# Exploring a minibinder's interface with an ABM domain-containing protein

The target is an ABM domain-containing protein from Rhodospirillales.

Target sequence: MWQNSFKGKKMFSSVIEMEFKAGMMAKALEIAEQMRPEFADLGCNQFLMINKGNDEALVLAIYESEEKQQAALPKAQELLGRLKEIYASMPERQGGNVIINEVY

Starting binder sequence: SRPYRDAVAAYERFIREHRGMNDAEKMREGNRAIKLIIHALEHIPLTPEQRAELERQLDRLFDILVAYFFTPPGERPQ

In silico complex, binder last:
Amino acid sequence: MWQNSFKGKKMFSSVIEMEFKAGMMAKALEIAEQMRPEFADLGCNQFLMINKGNDEALVLAIYESEEKQQAALPKAQELLGRLKEIYASMPERQGGNVIINEVY
Amino acid sequence: SRPYRDAVAAYERFIREHRGMNDAEKMREGNRAIKLIIHALEHIPLTPEQRAELERQLDRLFDILVAYFFTPPGERPQ
């Protein structure tokens, strides 16, 4: 049984910390729900949007490679721009190697 | 008020200087101005004229930053 071709494989991540205007998390979720069909167009293997509380969110997207993470930039920028009206600061899309990748 | 003046000063400095900033400076200084403006809009008694001015400044800051940072690197404005 072939279970998980990505276990132990070097993956590459995008990390995006987001701050929204006071009280705007519900609106951010509404916009993100409208965008859900397009997350696959990033070419990522996994997409997480985490509510950190206090109108802050963390997006983690896991890619098969740094090349794929970099190729996603135009689409990622388009999606990030749709939240423009509710940001309290400009988010930065950061990249990083995934050094531990365990799936259970 | 001091928070109003600080917000306007940070905005004016960014408008004057952003074309000469590198990416890290542009993000840092743009976000500094944004946060000062939002603090004033949310927490400071403002006249209608002061409020309208800060709202215009905030819109312009995001327009500049979105055009720069949410555009592919080969197509970015300076």
């Amino acid at each position: 049984m072939w279970q998980n071709s990505f276990k132990g494989k070097k993956m590459f991540s995008s990390v995006i910390e987001m701050e929204f205007k006071a009280g705007m998390m519900a609106k951010a979720l509404e916009i993100a729900e409208q965008m859900r069909p397009e997350f696959a167009d990033l070419g990522c293997n996994q997409f997480l949007m985490i509510n950190k509380g206090n109108d802050e969110a963390l997006v983690l997207a896991i890619y098969e490679s740094e090349e794929k993470q970099q190729a996603a930039l135009p689409k990622a920028q388009e999606l990030l721009g749709r939240l423009k009206e509710i940001y309290a600061s400009m988010p930065e899309r950061q990249g990083g190697n995934v050094i531990i990748n365990e799936v259970y | 008020s001091r928070p109003y003046r600080d917000a306007v000063a940070a905005y004016e400095r960014f408008i004057r200087e952003h074309r000469g900033m590198n990416d890290a400076e542009k993000m840092r200084e743009g976000n500094r101005a944004i946060k000062l403006i939002i603090h004033a809009l949310e927490h400071i008694p403002l006249t209608p004229e002061q409020r309208a001015e800060l709202e215009r400044q905030l819109d312009r800051l995001f327009d500049i930053l979105v055009a720069y940072f949410f555009t592919p690197p080969g197509e970015r404005p300076q």

All structures and binding outcomes described here are computed predictions, and none comes from an experiment.

## Helices 2 and 3 of the binder

Step 1 applies K35L/L65F/F69E to the starting design, and predicted affinity falls sharply. Originally, binder K35 forms a salt bridge with target E19, L65 rests against target M90, and F69 has a backbone hydrogen bond with target Q77. Leucine cannot keep the salt bridge, but the variant has no reliable modelled pose, so the damage cannot be traced to one substitution.

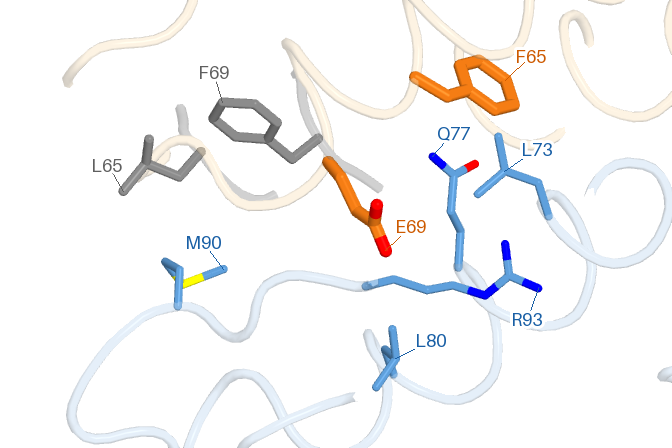
F69E and L65F near target Q77, L80 and M90, with old side chains in gray, new ones in orange and target residues in blue. Dashes in these pictures mark polar contacts in a single prediction; the text follows the consensus of the predictions, so the two can differ.

Step 2 tries N31F/L58E/F69K, which underperforms the start by a wide margin in silico. Binder N31 lies against target S89 and M90 and hydrogen-bonds to the M90 backbone, a bond that a phenylalanine side chain cannot make. Losing it may contribute, as may the two new charges, but no dependable complex emerges to show how.

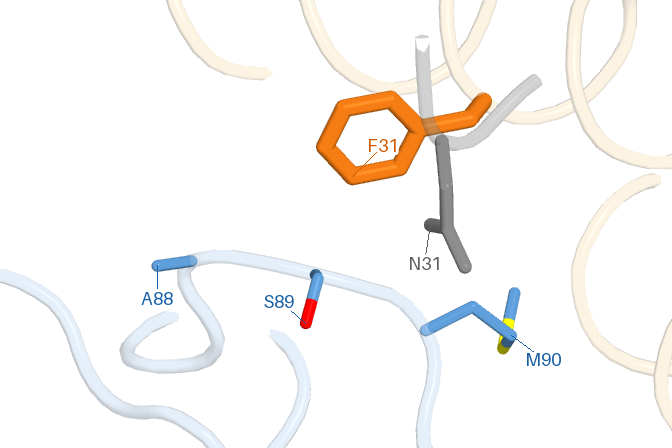
N31F beside target A88, S89 and M90.

With E42R/F62L/L65Y in step 3, the modelled interaction gets much weaker. In the starting design, F62 spreads across target K84, Y87, S89 and M90, while E42 only grazes target A22. Leucine may cover less of that surface, and tyrosine at binder position 65 may crowd target M90. Both ideas are tentative because the variant's placement is uncertain.

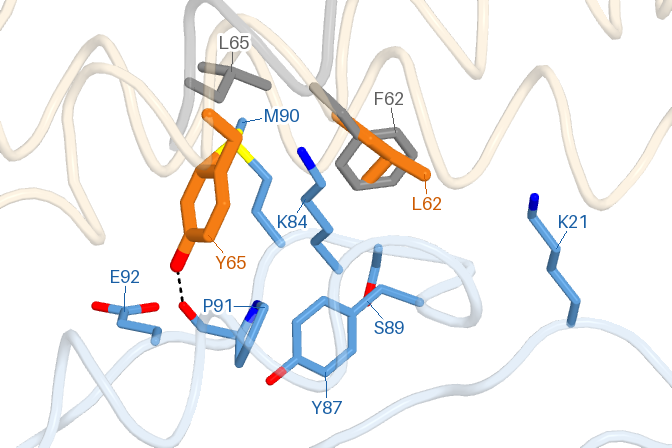
F62L and L65Y with target K84, Y87, S89 and M90.

Step 4, K35N/D63E/P72G, is expected to hurt binding badly. It removes the charge that pairs with target E19, lengthens the acid that pairs with target K84, and puts a flexible glycine in the loop after helix 3. Any of these could explain why no convincing pose is found. The starting sequence remains the best design so far.

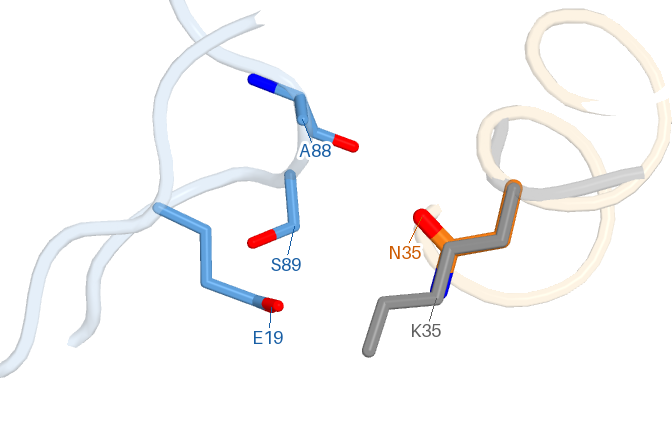
K35N near target E19, A88 and S89, with the variant laid onto the earlier design's pose.

## The target surface around E19, M90 and E92

Step 5 makes the single substitution M27W, and predicted affinity rises. The binder's methionine touches target M90 and E92, and tryptophan keeps both while also reaching target P91. Its broad ring probably buries more surface, enough to outweigh the packing lost between binder N31 and target S89 and between binder F70 and target Y87. W27 is carried forward in the best design so far.

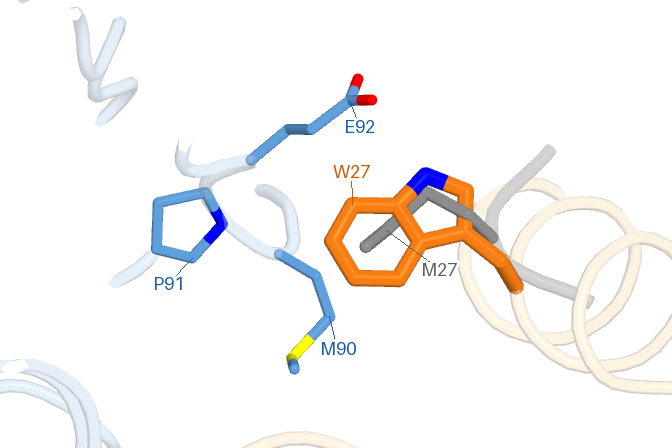
M27W against target M90, P91 and E92.

Step 6 adds N31K/I34A/V66M, and the modelled interaction becomes far weaker. Binder K31 gains a salt bridge with target E92 but gives up the asparagine's hydrogen bond to the target M90 backbone. Binder A34 touches target M90, and M66 reaches target Q77, L80, M90 and P91. The pose also shifts, pairing binder E42 with target K21 while breaking the backbone bond between binder F69 and target Q77. The new contacts apparently do not repay the loss of the original fit.

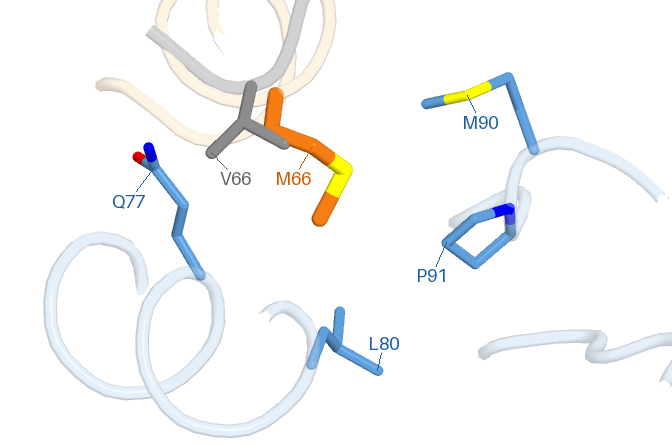
V66M among target Q77, L80, M90 and P91, with the old binder laid onto the new pose.

In step 7, K35R/I38K/L58I greatly underperforms the W27 design in silico. The salt bridge to target E19 passes from binder position 35 to K38, which also hydrogen-bonds to the backbone of target A88. Neither R35 nor I58 holds a steady contact. Binder N31 loses its bond to the target M90 backbone, and W27 and F62 lose some packing, so reaching E19 from a different helical turn may disturb the surrounding interface.

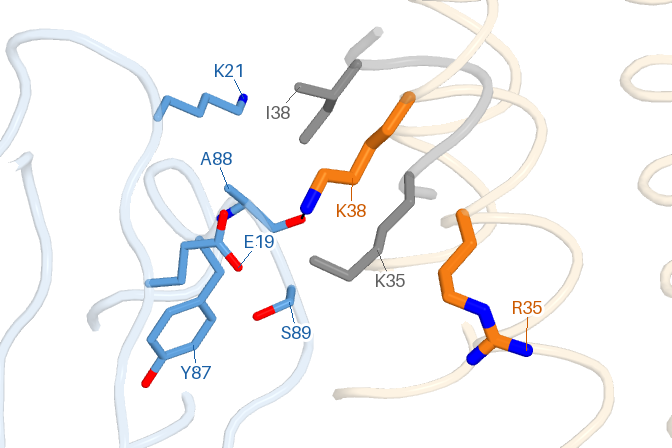
I38K and K35R near target E19, K21 and A88.

Step 8 tests K35R alone, and predicted affinity falls. Arginine keeps the positive charge, yet here it does not maintain lysine's salt bridge with target E19, and binder F70 slips away from target G81. The longer side chain may suit this design's geometry less well. The loss is smaller than in step 7, which suggests that I38K, L58I or both add a cost there.

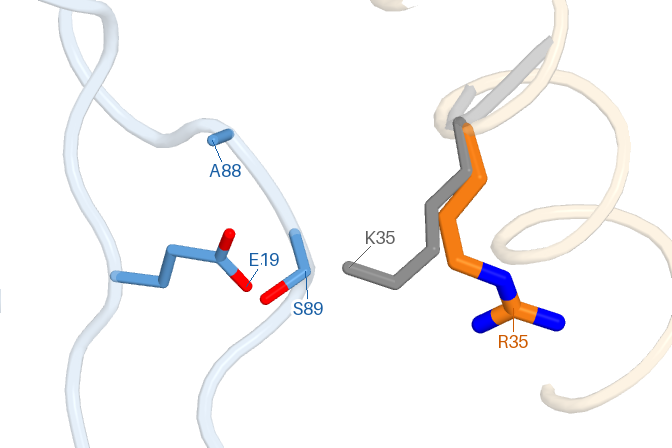
K35R with target E19, A88 and S89.

## The end of binder helix 3 and the adjoining loop

Step 9 introduces F70L, which is expected to hurt binding severely. The binder's phenylalanine spans target Q77, L80, G81, M90 and P91. Leucine no longer reaches Q77 or P91, and binder V66 also loses touch with target M90. Since both side chains are hydrophobic, the size and flat shape of the ring seem to be what matters.

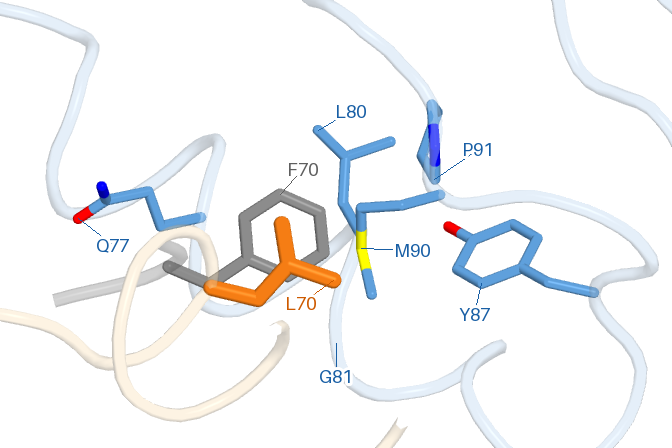
F70L among target Q77, L80, G81, M90 and P91.

After V66D in step 10, predicted affinity drops steeply. Binder V66 sits against target K84 and M90, whereas the aspartate variant cannot be placed with confidence. A nearby lysine can make an acid look attractive, but stripping water from a carboxylate beside a methionine probably costs more than any charge pairing returns.

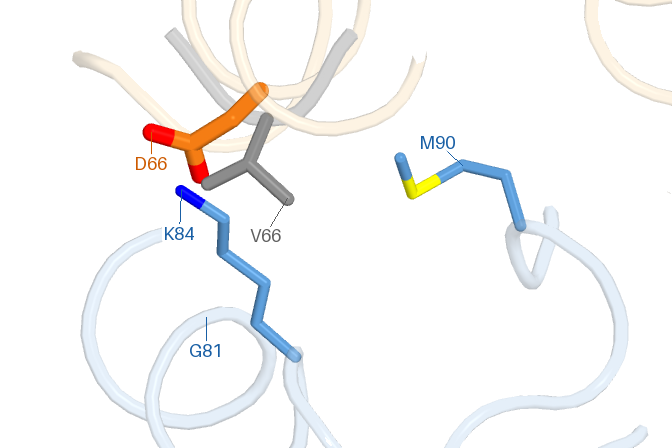
V66D beside target G81, K84 and M90.

Step 11 tries V66A at the same position, and the modelled interaction is again much weaker. Alanine only brushes target K84 and M90, and renewed packing of binder F70 on target Y87 does not compensate. No charge is introduced this time, so the position appears to need nonpolar bulk in its own right.

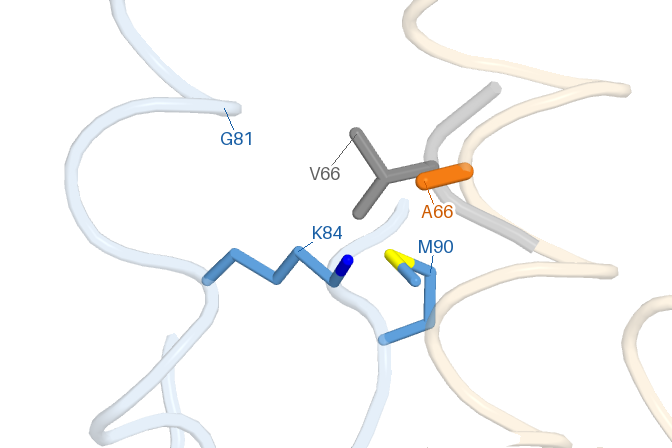
V66A beside target G81, K84 and M90.

Step 12, P72S, underperforms heavily in silico. Binder P72 leans on target P74, and with serine there is no trustworthy bound arrangement. Proline offers a nonpolar ring and restricts backbone motion, so replacing it may both remove a contact and loosen the loop that carries binder F70.

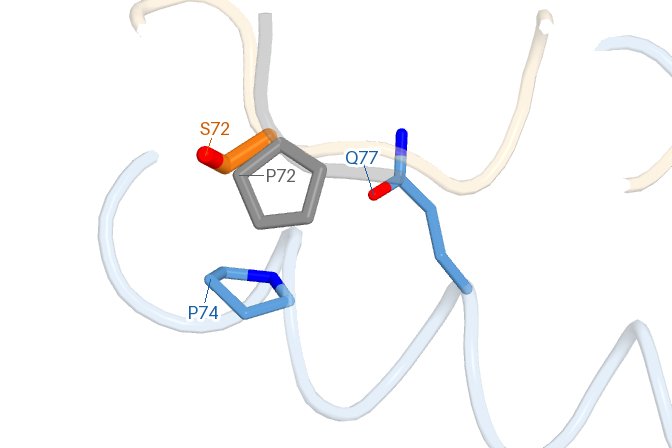
P72S near target P74 and Q77, with the variant laid onto the earlier design's pose.

T71Q in step 13 brings a large fall in predicted affinity. Threonine and glutamine both make only glancing contact with target Q77, so the local contacts do not explain the result. Elsewhere, binder V66 parts from target M90 and F70 from target G81, which hints at an indirect effect on the loop's shape. The best design so far still carries only M27W.

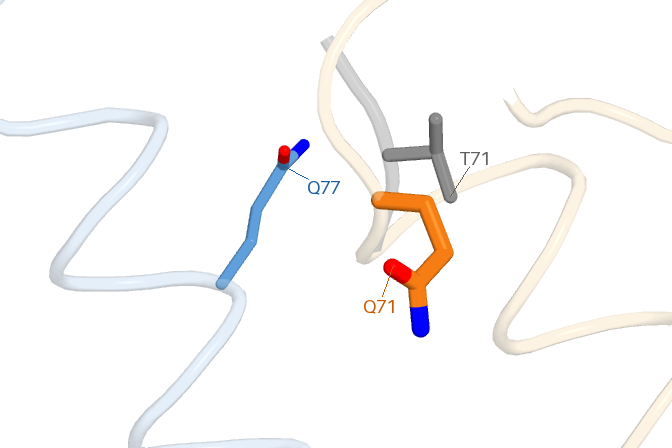
T71Q next to target Q77.

## The target patch from L80 to R93 and its rim

Step 14 combines W27M/K35R/V66F, and the modelled interaction gets stronger. Where valine touches target K84 and M90, binder F66 lies across target L80, G81, Y87, M90 and P91. Binder M27 returns to its original contacts, and R35 now holds the salt bridge with target E19. Binder D59 also pairs with target K84 and F70 reaches target R93, although some contacts go, including the backbone bond between binder F69 and target Q77.

Fuller packing at position 66 is a plausible explanation, given that M27W helps and K35R hurts when each is modelled alone. However, V66F is not isolated, so the credit belongs to the combination. All three substitutions are carried forward.

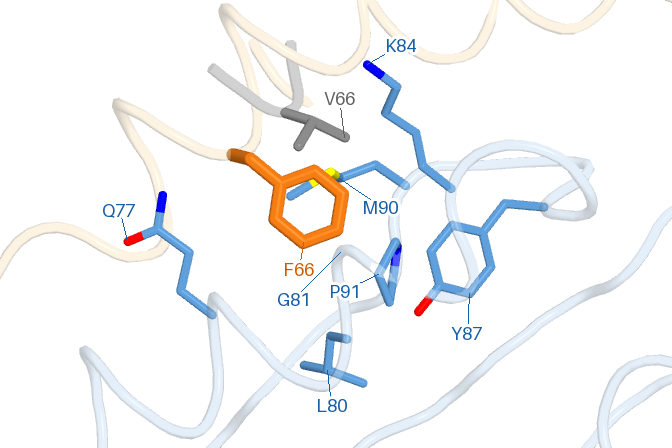
V66F among target L80, G81, Y87, M90 and P91.

Step 15 makes E75Q, and predicted affinity is essentially unchanged. Neither side chain at this binder loop position has a lasting contact with the target, which probably explains why removing the charge matters so little. The best design so far keeps E75.

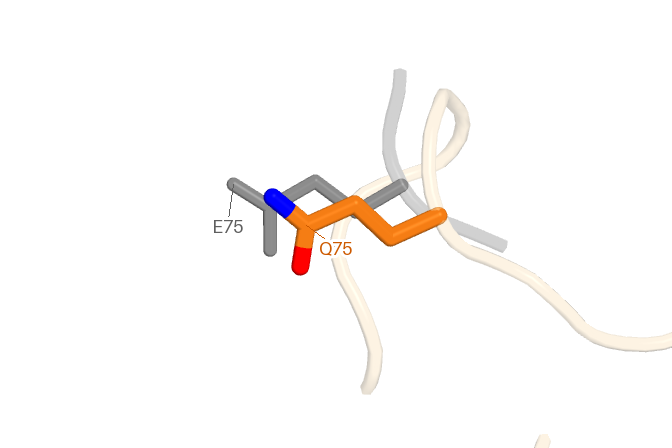
E75Q, with no target residue close enough to be drawn.

In step 16, F62L/D63E/P72W is expected to hurt binding greatly. It alters the binder's ring against target Y87 and M90, an acid paired with target K84, and the proline that now rests on target L73. No reliable pose results. F62L and D63E each appear in an earlier unfavorable combination too, which casts suspicion on them without establishing the effect of either.

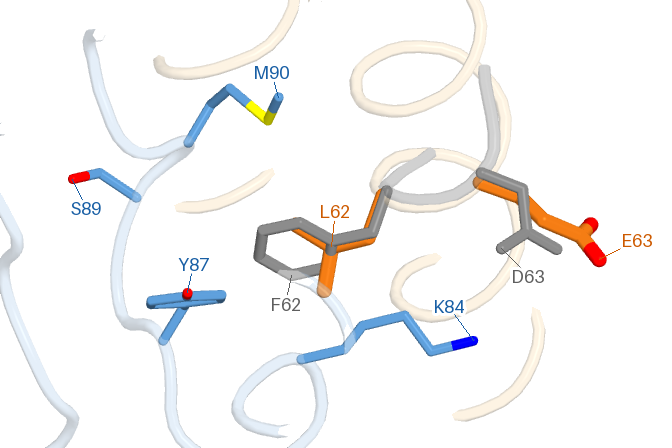
F62L and D63E with target K84, Y87, S89 and M90.

Step 17 introduces F62N/F66W/F69V, and the modelled interaction weakens sharply. Binder N62 keeps only target M90 from the phenylalanine's broad footprint. W66 still packs widely and V69 gains a backbone hydrogen bond with target R93, but binder D59 loses its salt bridge to target K84. A larger ring at position 66 may be unable to make up for a missing one at 62, or may itself fit poorly.

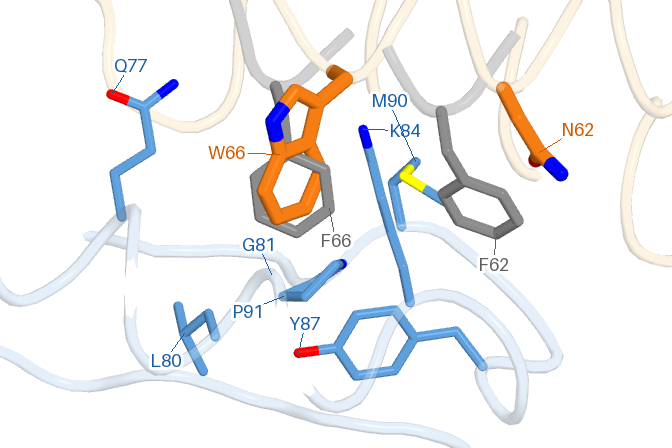
F66W and F62N near target Q77, L80, K84, Y87 and M90.

Step 18, E42W/D59N/A67E, strongly underperforms the best design so far in silico. Binder W42 picks up target A22, but neutral N59 gives up the salt bridge with target K84, and E67 finds no steady partner. Binder M27 and F66 lose some packing, while F70 trades target R93 for P91. The missing charge pair is one possible cause among several.

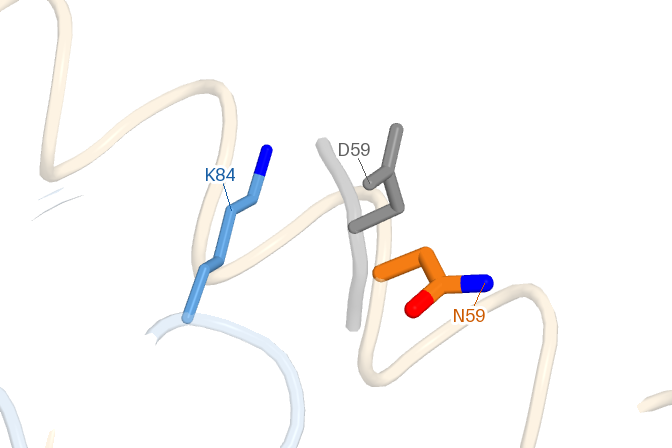
D59N beside target K84.

With P73E in step 19, predicted affinity rises. In the best design so far, binder P73 has no steady target contact, whereas E73 makes a backbone hydrogen bond with target Q70. Binder F66 also gains target Q77, F70 gains target I16, and F69 forms a backbone bond with target R93. No new salt bridge appears, so the benefit may come from freeing the loop to settle against the target more than from the added charge. E73 is kept.

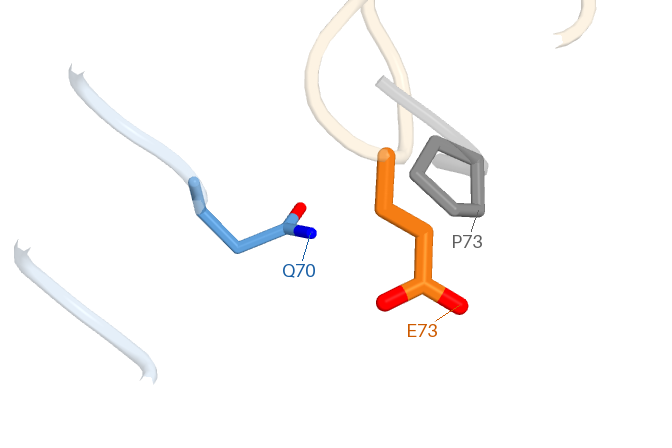
P73E beside target Q70.

## The interface as a whole

The best design overall differs from the start by K35R/V66F/P73E. It far outperforms the starting design in silico, and its interface is predicted with confidence.

Final binder sequence: SRPYRDAVAAYERFIREHRGMNDAEKMREGNRAIRLIIHALEHIPLTPEQRAELERQLDRLFDILFAYFFTPEGERPQ

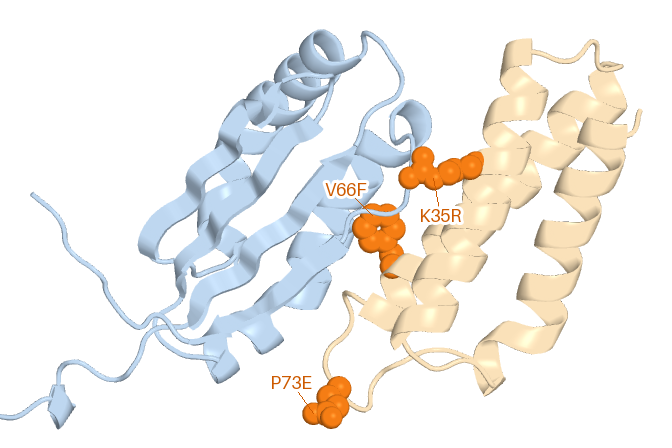
The whole final complex, with the target in pale blue, the binder in pale orange and the side chains that differ from the start as orange spheres.

The predictions favor a binder that surrounds target M90 and its neighbors with nonpolar side chains. Phenylalanines at binder positions 62, 66 and 70 carry this core, supported by M27 and L65. Single substitutions give the clearest evidence for a ring at 70 and for nonpolar bulk at 66, while the case for F62 rests on combinations. Tryptophan at 27 is expected to help alongside V66 but is untested alongside F66.

Around the core, the favored design keeps binder N31 bonded to the target M90 backbone, a positive residue at 35 facing target E19, and aspartates at 59 and 63 facing target K84. Whether arginine can stand in for lysine at 35 appears to depend on the rest of the design. In the binder's loop, the predictions favor threonine at 71, proline at 72 and glutamate at 73, while position 75 accepts glutamate or glutamine.

The substitutions to avoid, on this computed evidence, are a small or acidic residue at 66, leucine at 70, and replacements for T71 or P72. Changes that sacrifice the F62 ring or the N31 hydrogen bond also call for caution, since every combination that does so lowers predicted affinity, even when it creates new contacts.